The target is a DUF1799 domain-containing protein from Delftia.

Target sequence: MQRITAEDYELWPEHALAWNVYLGCGTQWVKTRGFGGPPVWEGLNYAGVEVVMRKYQVPAELESEVFAQLQVLEVETVNLLNR

Starting binder sequence: MKVRELTPEELEELLEEARKSGYDLGIVRDEDGNPVAALIVEKNGDDPTVIALSFYDPARNLVQIAFN

Computed backbone of the complex, before any changes:
């Protein structure tokens, strides 16, 4: 019964790809710094995102869906980190 | 990577517990208020660590949340 916990479920394929791409883009975040303030998070470098999507071999038929999911996460990450 | 399946209501409870524990939360909602995506983040100065991400499946009315 312990196998029925959350750890026993597989991610849906498009979510697994979006997860991997999002986590793999750690170095692709764009930040700007003004006078004396904290960095302002701007978003992801999309050229870098394309490289990460190729690394994870995102199928062509899923590219738009994975990218759309990534953009949802991108916007929310920016909102969260700039608060 | 550990994955849980939750109802949207169960996700809301998990997020509230995470908020009480001091995590930062991001929640994306649709027009009906359903949590289509969520983030749980631990902020350590300028170096945030993503603890969990979730996505909503409206066809199943279930959320998958995966822990990093």
């Amino acid at each position: 019964m312990q196998r029925i916990t959350a750890e026993d479920y597989e991610l849906w394929p498009e979510h697994a790809l979006a997860w991997n791409v999002y986590l793999g883009c750690g170095t692709q975040w764009v930040k700007t710094r003004g006078f004396g303030g904290p960095p302002v998070w701007e978003g992801l470098n999309y050229a870098g995102v394309e490289v990460v999507m190729r690394k994870y071999q995102v199928p062509a038929e899923l590219e738009s869906e994975v990218f759309a999911q990534l953009q949802v996460l991108e916007v929310e990450t920016v909102n969260l980190l700039n608060r | 990577m550990k994955v849980r399946e939750l109802t949207p209501e169960e996700l809301e409870e998990l997020l509230e517990e995470a908020r009480k524990s001091g995590y930062d939360l991001g929640i994306v909602r649709d027009e009906d208020g359903n949590p289509v995506a969520a983030l749980i983040v631990e902020k350590n100065g300028d170096d945030p660590t993503v603890i969990a991400l979730s996505f909503y499946d409206p066809a199943r009315n279930l959320v998958q949340i995966a822990f990093n």

All structures here are models, and computation rather than experiment decides whether a replacement strengthens, weakens or maintains binding.

## Round 1: M1G

What happens when M1G removes the binder's first side chain? The replacement is predicted to be tolerated. Neither version settles into a reliable position on the target, so there are no contacts to compare. The starting design remains the template, meaning the best design so far, on which each round builds.

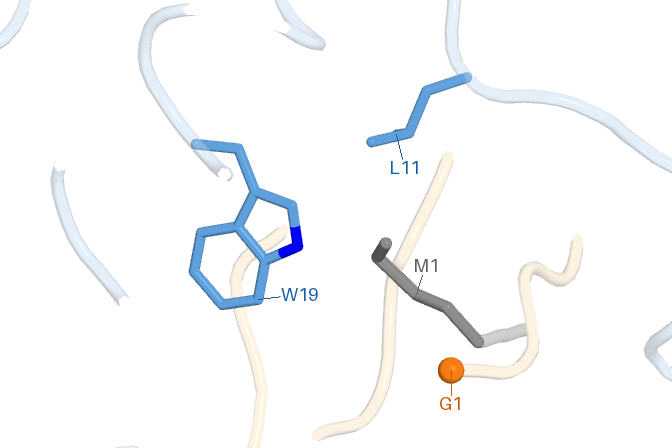
M1G near target L11 and W19, with the old side chain gray, the new one orange and target residues blue. Dashes in these pictures mark polar contacts in a single prediction; only those that persist from model to model count as bonds in the text.

## Round 2: V28T

How does V28T, in the binder's second strand, fare? It is predicted to be neutral. Threonine lies against target V72, and the residue hydrogen-bonds to target E76, but these contacts bring no advantage over the unsettled template. Valine stays.

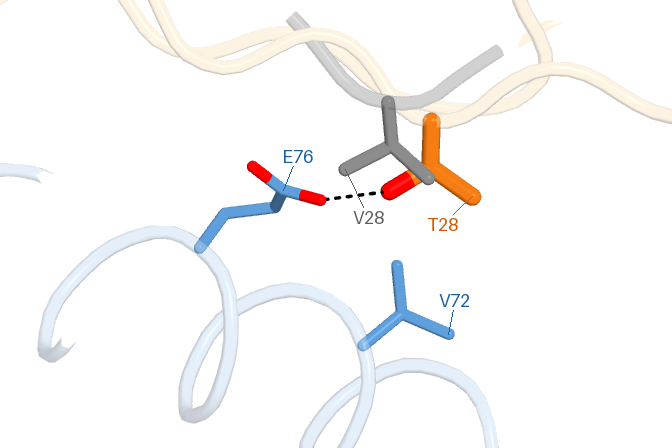
V28T with target V72 and E76.

## Round 3: K2L

What does K2L do in the first strand? The prediction is essentially unchanged. Trading a positive charge for a hydrophobic side chain leaves the binder's placement uncertain, and lysine is retained.

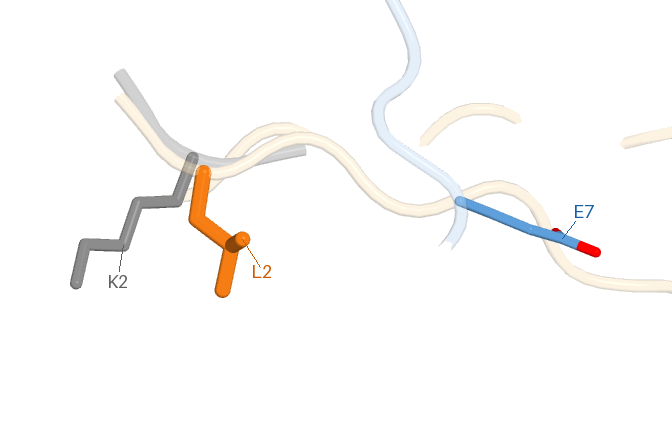
K2L beside target E7.

## Round 4: A66L

What follows from A66L, which enlarges a side chain in the fifth strand? This replacement is predicted to be damaging and is dropped. Neither design docks convincingly, so contacts cannot explain the loss.

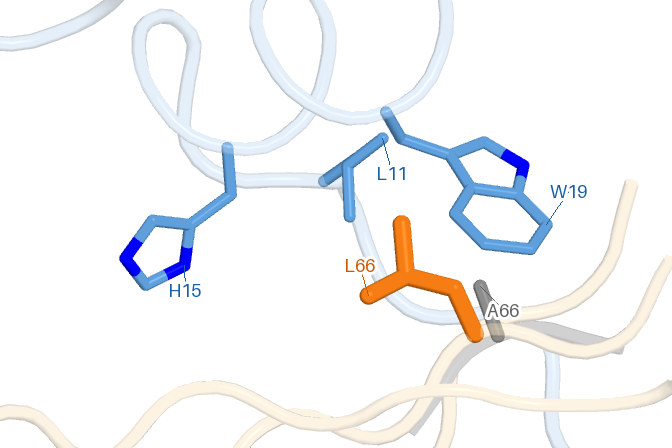
A66L near target L11, H15 and W19.

## Round 5: P48G+L53M

How does the binder respond to P48G+L53M, in a loop and the fourth strand? The pair is predicted to be tolerated. Binder M53 rests on target W19, Y22 and L73, a hydrophobic patch suited to its flexible, nonpolar chain, while G48 only grazes target L81. With no overall gain, neither is kept.

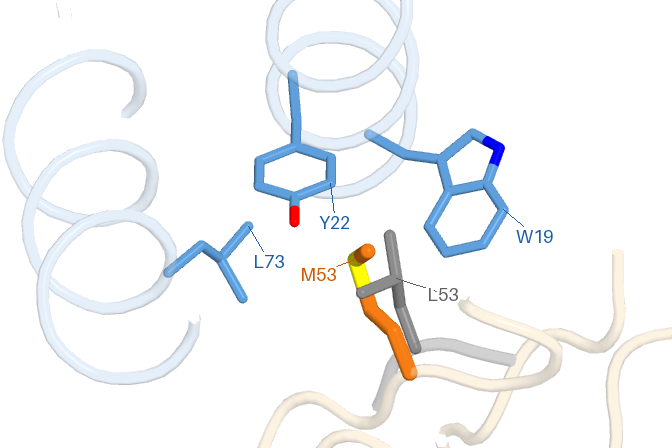
L53M with target W19, Y22 and L73.

## Round 6: A66F

What about A66F in the fifth strand? It is predicted to be highly advantageous and becomes the template. The previously unsettled binder now has a defined position, with F66 against H15, A16 and W19 on a target helix. Since leucine did not help here, the broad, flat ring probably matters more than hydrophobicity alone.

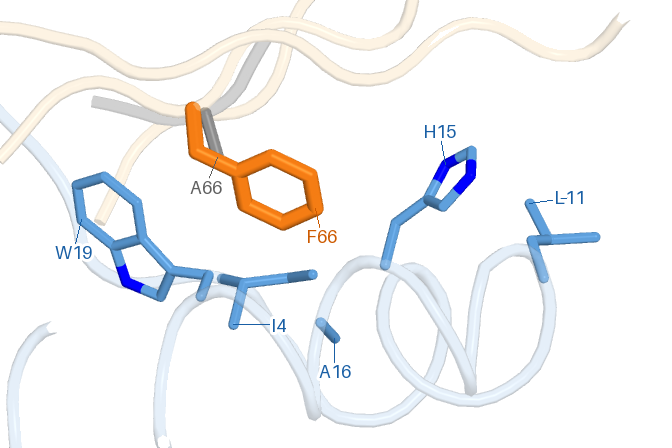
A66F among target I4, L11, H15, A16 and W19.

## Round 7: I27T+R60M

What comes of I27T+R60M, in the second strand and a loop? Together they are predicted to be severely damaging and are discarded. In the template, the backbone of I27 hydrogen-bonds to target E76, and R60 skims target W12. Afterward, the binder has no dependable placement. A more polar side chain at 27 might unsettle the strand, but the loss of arginine could also be responsible.

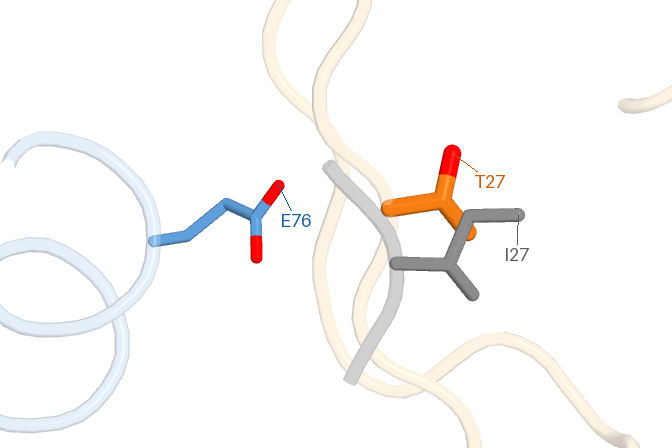
I27T beside target E76.

## Round 8: Q64Y

How does Q64Y fare in the fifth strand? Heavy damage is predicted, so glutamine stays. Q64 lies against target W12 and hydrogen-bonds to target H15, whereas the tyrosine design has no clear docking position. A bulky ring probably cannot reproduce the reach and bonding geometry of the slender amide.

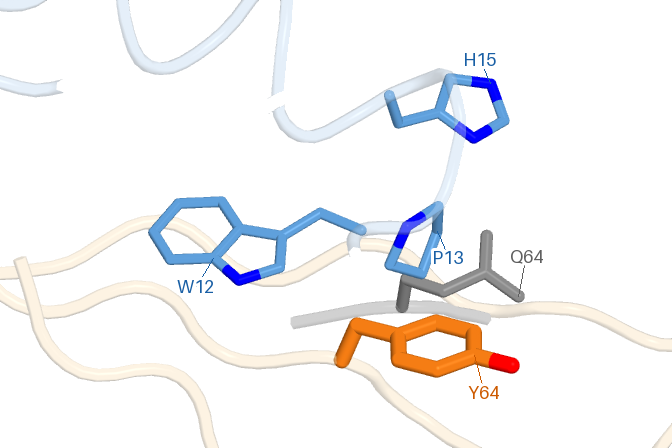
Q64Y with target W12, P13 and H15.

## Round 9: I51L

What is the effect of I51L in the fourth strand? It is predicted to be tolerated. Neither isomer touches the target consistently, which may explain the indifference. Elsewhere, binder V50 gains contact with target Y22, and binder M1 loses a backbone hydrogen bond to target Q2. The template stands.

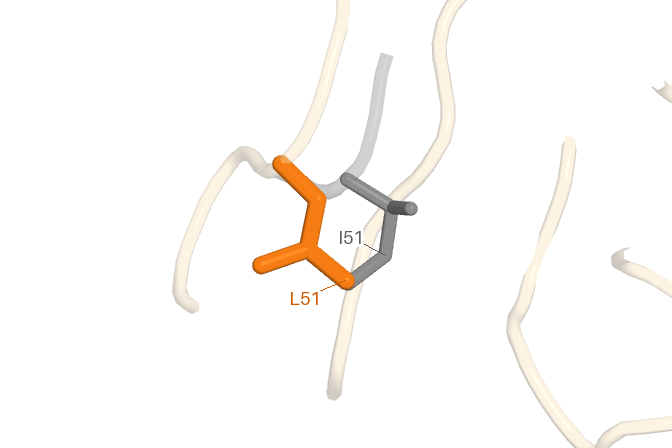
I51L, with no target residue near enough to show.

## Round 10: F55M

What happens with F55M, also in the fourth strand? The replacement is predicted to be very damaging and is not kept. F55 nestles among target H15, A18, W19, Q69 and L73, bridging two helices. With methionine, the modelled complex becomes uncertain. A flexible chain apparently cannot fill this site as the rigid ring does.

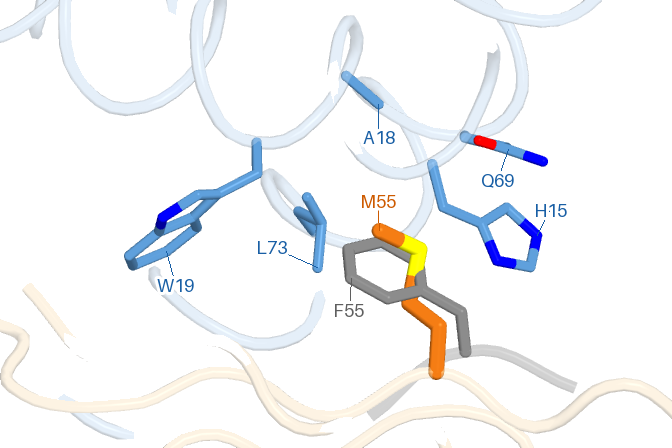
F55M among target H15, A18, W19, Q69 and L73.

## Round 11: L25V+I27V

How does L25V+I27V, shortening two side chains in the second strand, turn out? The pair is predicted to be advantageous and joins the template. Binder V27 preserves the backbone hydrogen bond to target E76. Position 25 loses its backbone bond to target R83 and only brushes that residue and L80, while binder M1 loses contact with target Q2 and I4.

These changes do not explain the gain. Valine favors strands and may help the binder's fold, but neither replacement can be credited separately.

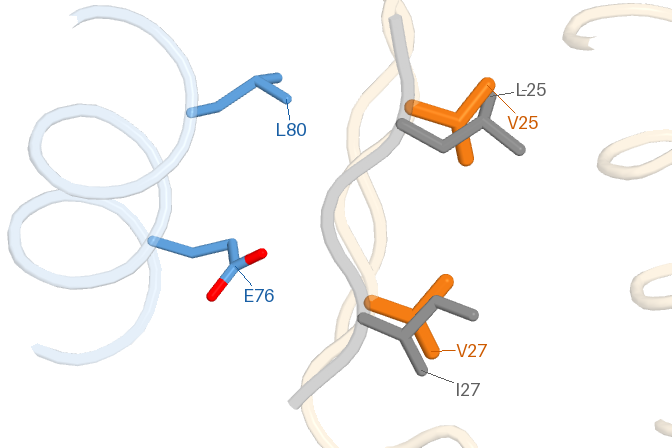
L25V+I27V with target E76 and L80.

## Round 12: V25I+F66Y

What does V25I+F66Y do in the second and fifth strands? It is predicted to be damaging, and the template is unchanged. Binder I25 restores the backbone hydrogen bond to target R83. Y66 keeps the ring's contacts with target H15, A16 and W19 and adds a hydrogen bond to the A16 backbone. Stripping water from the hydroxyl may cost more than that bond returns, although either replacement could be at fault.

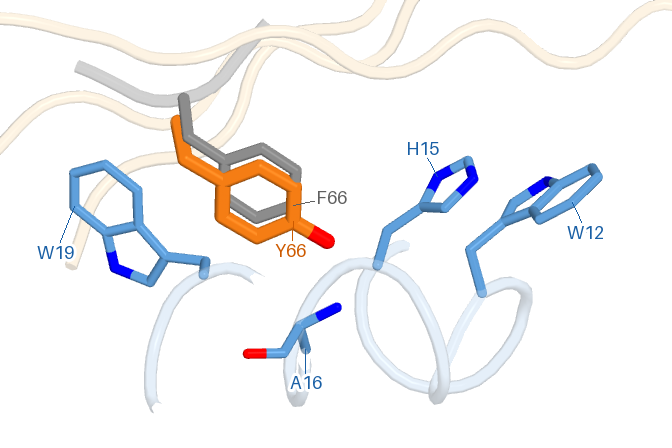
F66Y with target W12, H15, A16 and W19.

## Round 13: L39V

What follows from L39V in the third strand? The prediction is strongly damaging, so leucine remains. L39 presses against target L73 and E76, while valine makes only glancing contact with target E76, T77 and L80. The shorter chain probably cannot reach far enough toward this helix. New contacts from binder V3 to target Y9 and L11 do not compensate.

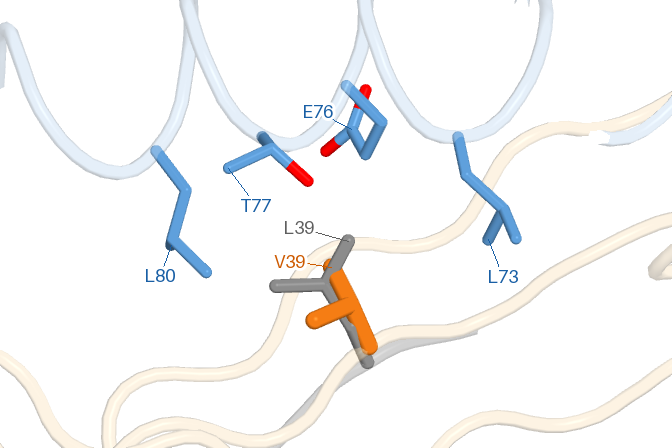
L39V facing target L73, E76, T77 and L80.

## Round 14: L53V

How does L53V fare in the fourth strand? It is predicted to be tolerated, though it is not adopted. Valine meets the same target residues as leucine, W19, Y22 and L73, and binder L39 now also reaches Y22. The patch seems able to accept a smaller aliphatic group.

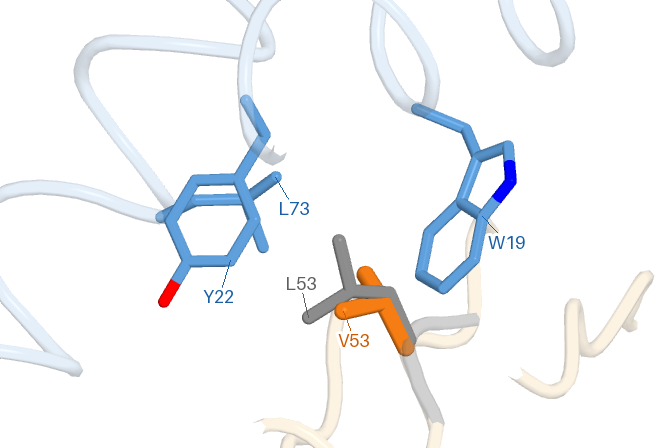
L53V with target W19, Y22 and L73.

## Round 15: E5V

What does E5V change in the first strand? This replacement is predicted to be advantageous and enters the template. Glutamate hardly reaches target W12, whereas valine sits against it, and binder Q64 gains packing with target H15. A compact nonpolar group probably suits the tryptophan ring better than a carboxylate that prefers water.

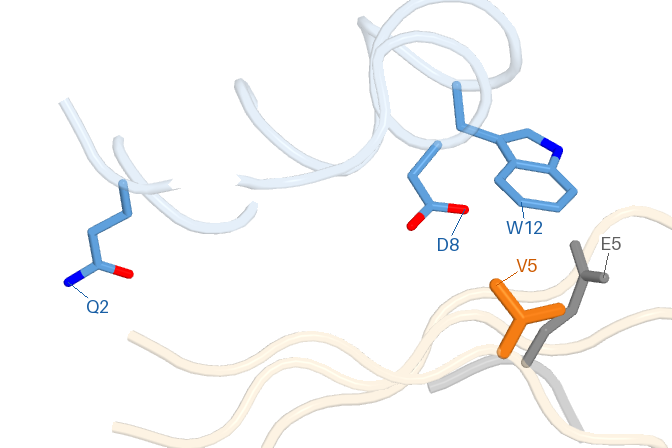
E5V near target Q2, D8 and W12.

## Round 16: D46E

What results from D46E, which lengthens an acidic loop residue? No appreciable change is predicted. Both side chains form a salt bridge with target R33 and lie against target P39, suggesting that the loop accommodates either length. Aspartate is retained.

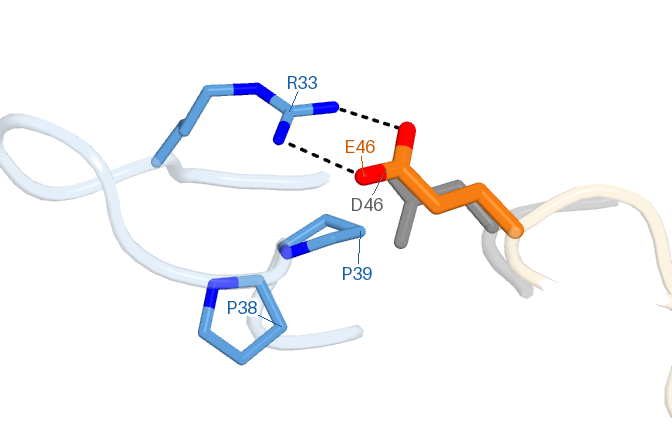
D46E with target R33, P38 and P39.

## Round 17: D24S+L53V

How does D24S+L53V fare across the second and fourth strands? The combination is predicted to be tolerated. Serine touches target L80 as aspartate does, so the charge seems dispensable, and V53 again covers target W19, Y22 and L73. Binder L39 gains contact with target Y22 and L80, and binder V50 with Y22, without a net benefit. Neither replacement is carried forward.

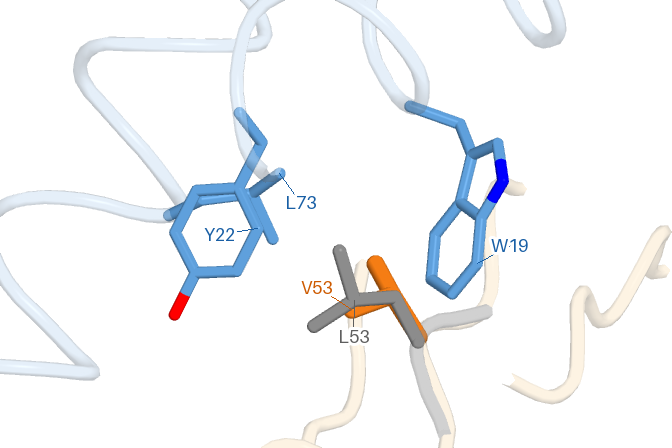
L53V against target W19, Y22 and L73.

## Round 18: L53F

What happens when L53F puts a ring in the fourth strand? It is predicted to be severely damaging and is rejected. Phenylalanine still touches target W19, Y22 and L73, but other contacts suffer: binder L39 loses target L73, F55 loses target W19, and D57 loses its hydrogen bond to target W12. Gains at binder L39, V50 and R60 do not offset this. The ring probably crowds a space that suits leucine or valine.

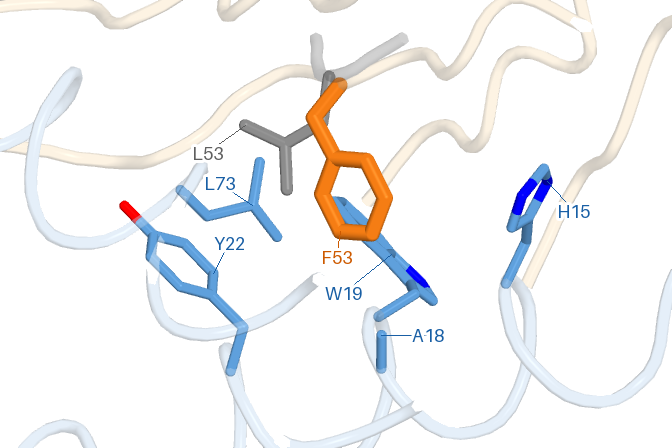
L53F among target H15, A18, W19, Y22 and L73.

## What the target wants

The best design comes from round 15 and carries E5V+L25V+I27V+A66F. It has a confidently modelled interface and is predicted to bind far better than the start.

Final binder sequence: MKVRVLTPEELEELLEEARKSGYDVGVVRDEDGNPVAALIVEKNGDDPTVIALSFYDPARNLVQIFFN

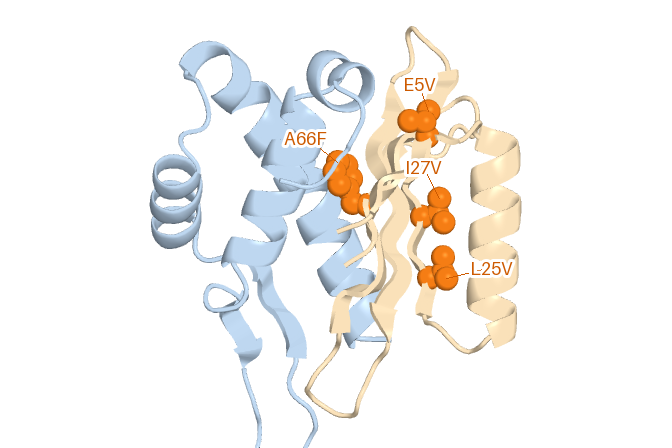
The final complex, with the target pale blue, the binder pale orange and side chains that differ from the start as orange spheres.

The predictions favor a largely hydrophobic sheet laid across the target's helices, with each side chain sized to its site. They favor phenylalanine at binder positions 55 and 66, around target H15 and W19. Position 39 needs leucine's reach toward target L73 and E76, while position 53 accepts leucine or valine against target W19, Y22 and L73. Valine is favored at 5, beside target W12, and as a pair at 25 and 27.

Polar contacts surround this core in the model. Binder Q64 hydrogen-bonds to target H15, D57 to target W12, and the V27 backbone to target E76. Either acidic residue at binder position 46 can pair with target R33.

The predictions argue against added aromatic bulk at 53 or 64, methionine at 55, leucine at 66 and valine at 39. They also disfavor I27T+R60M and V25I+F66Y as pairs, the latter showing that extra hydrogen bonds need not improve predicted binding.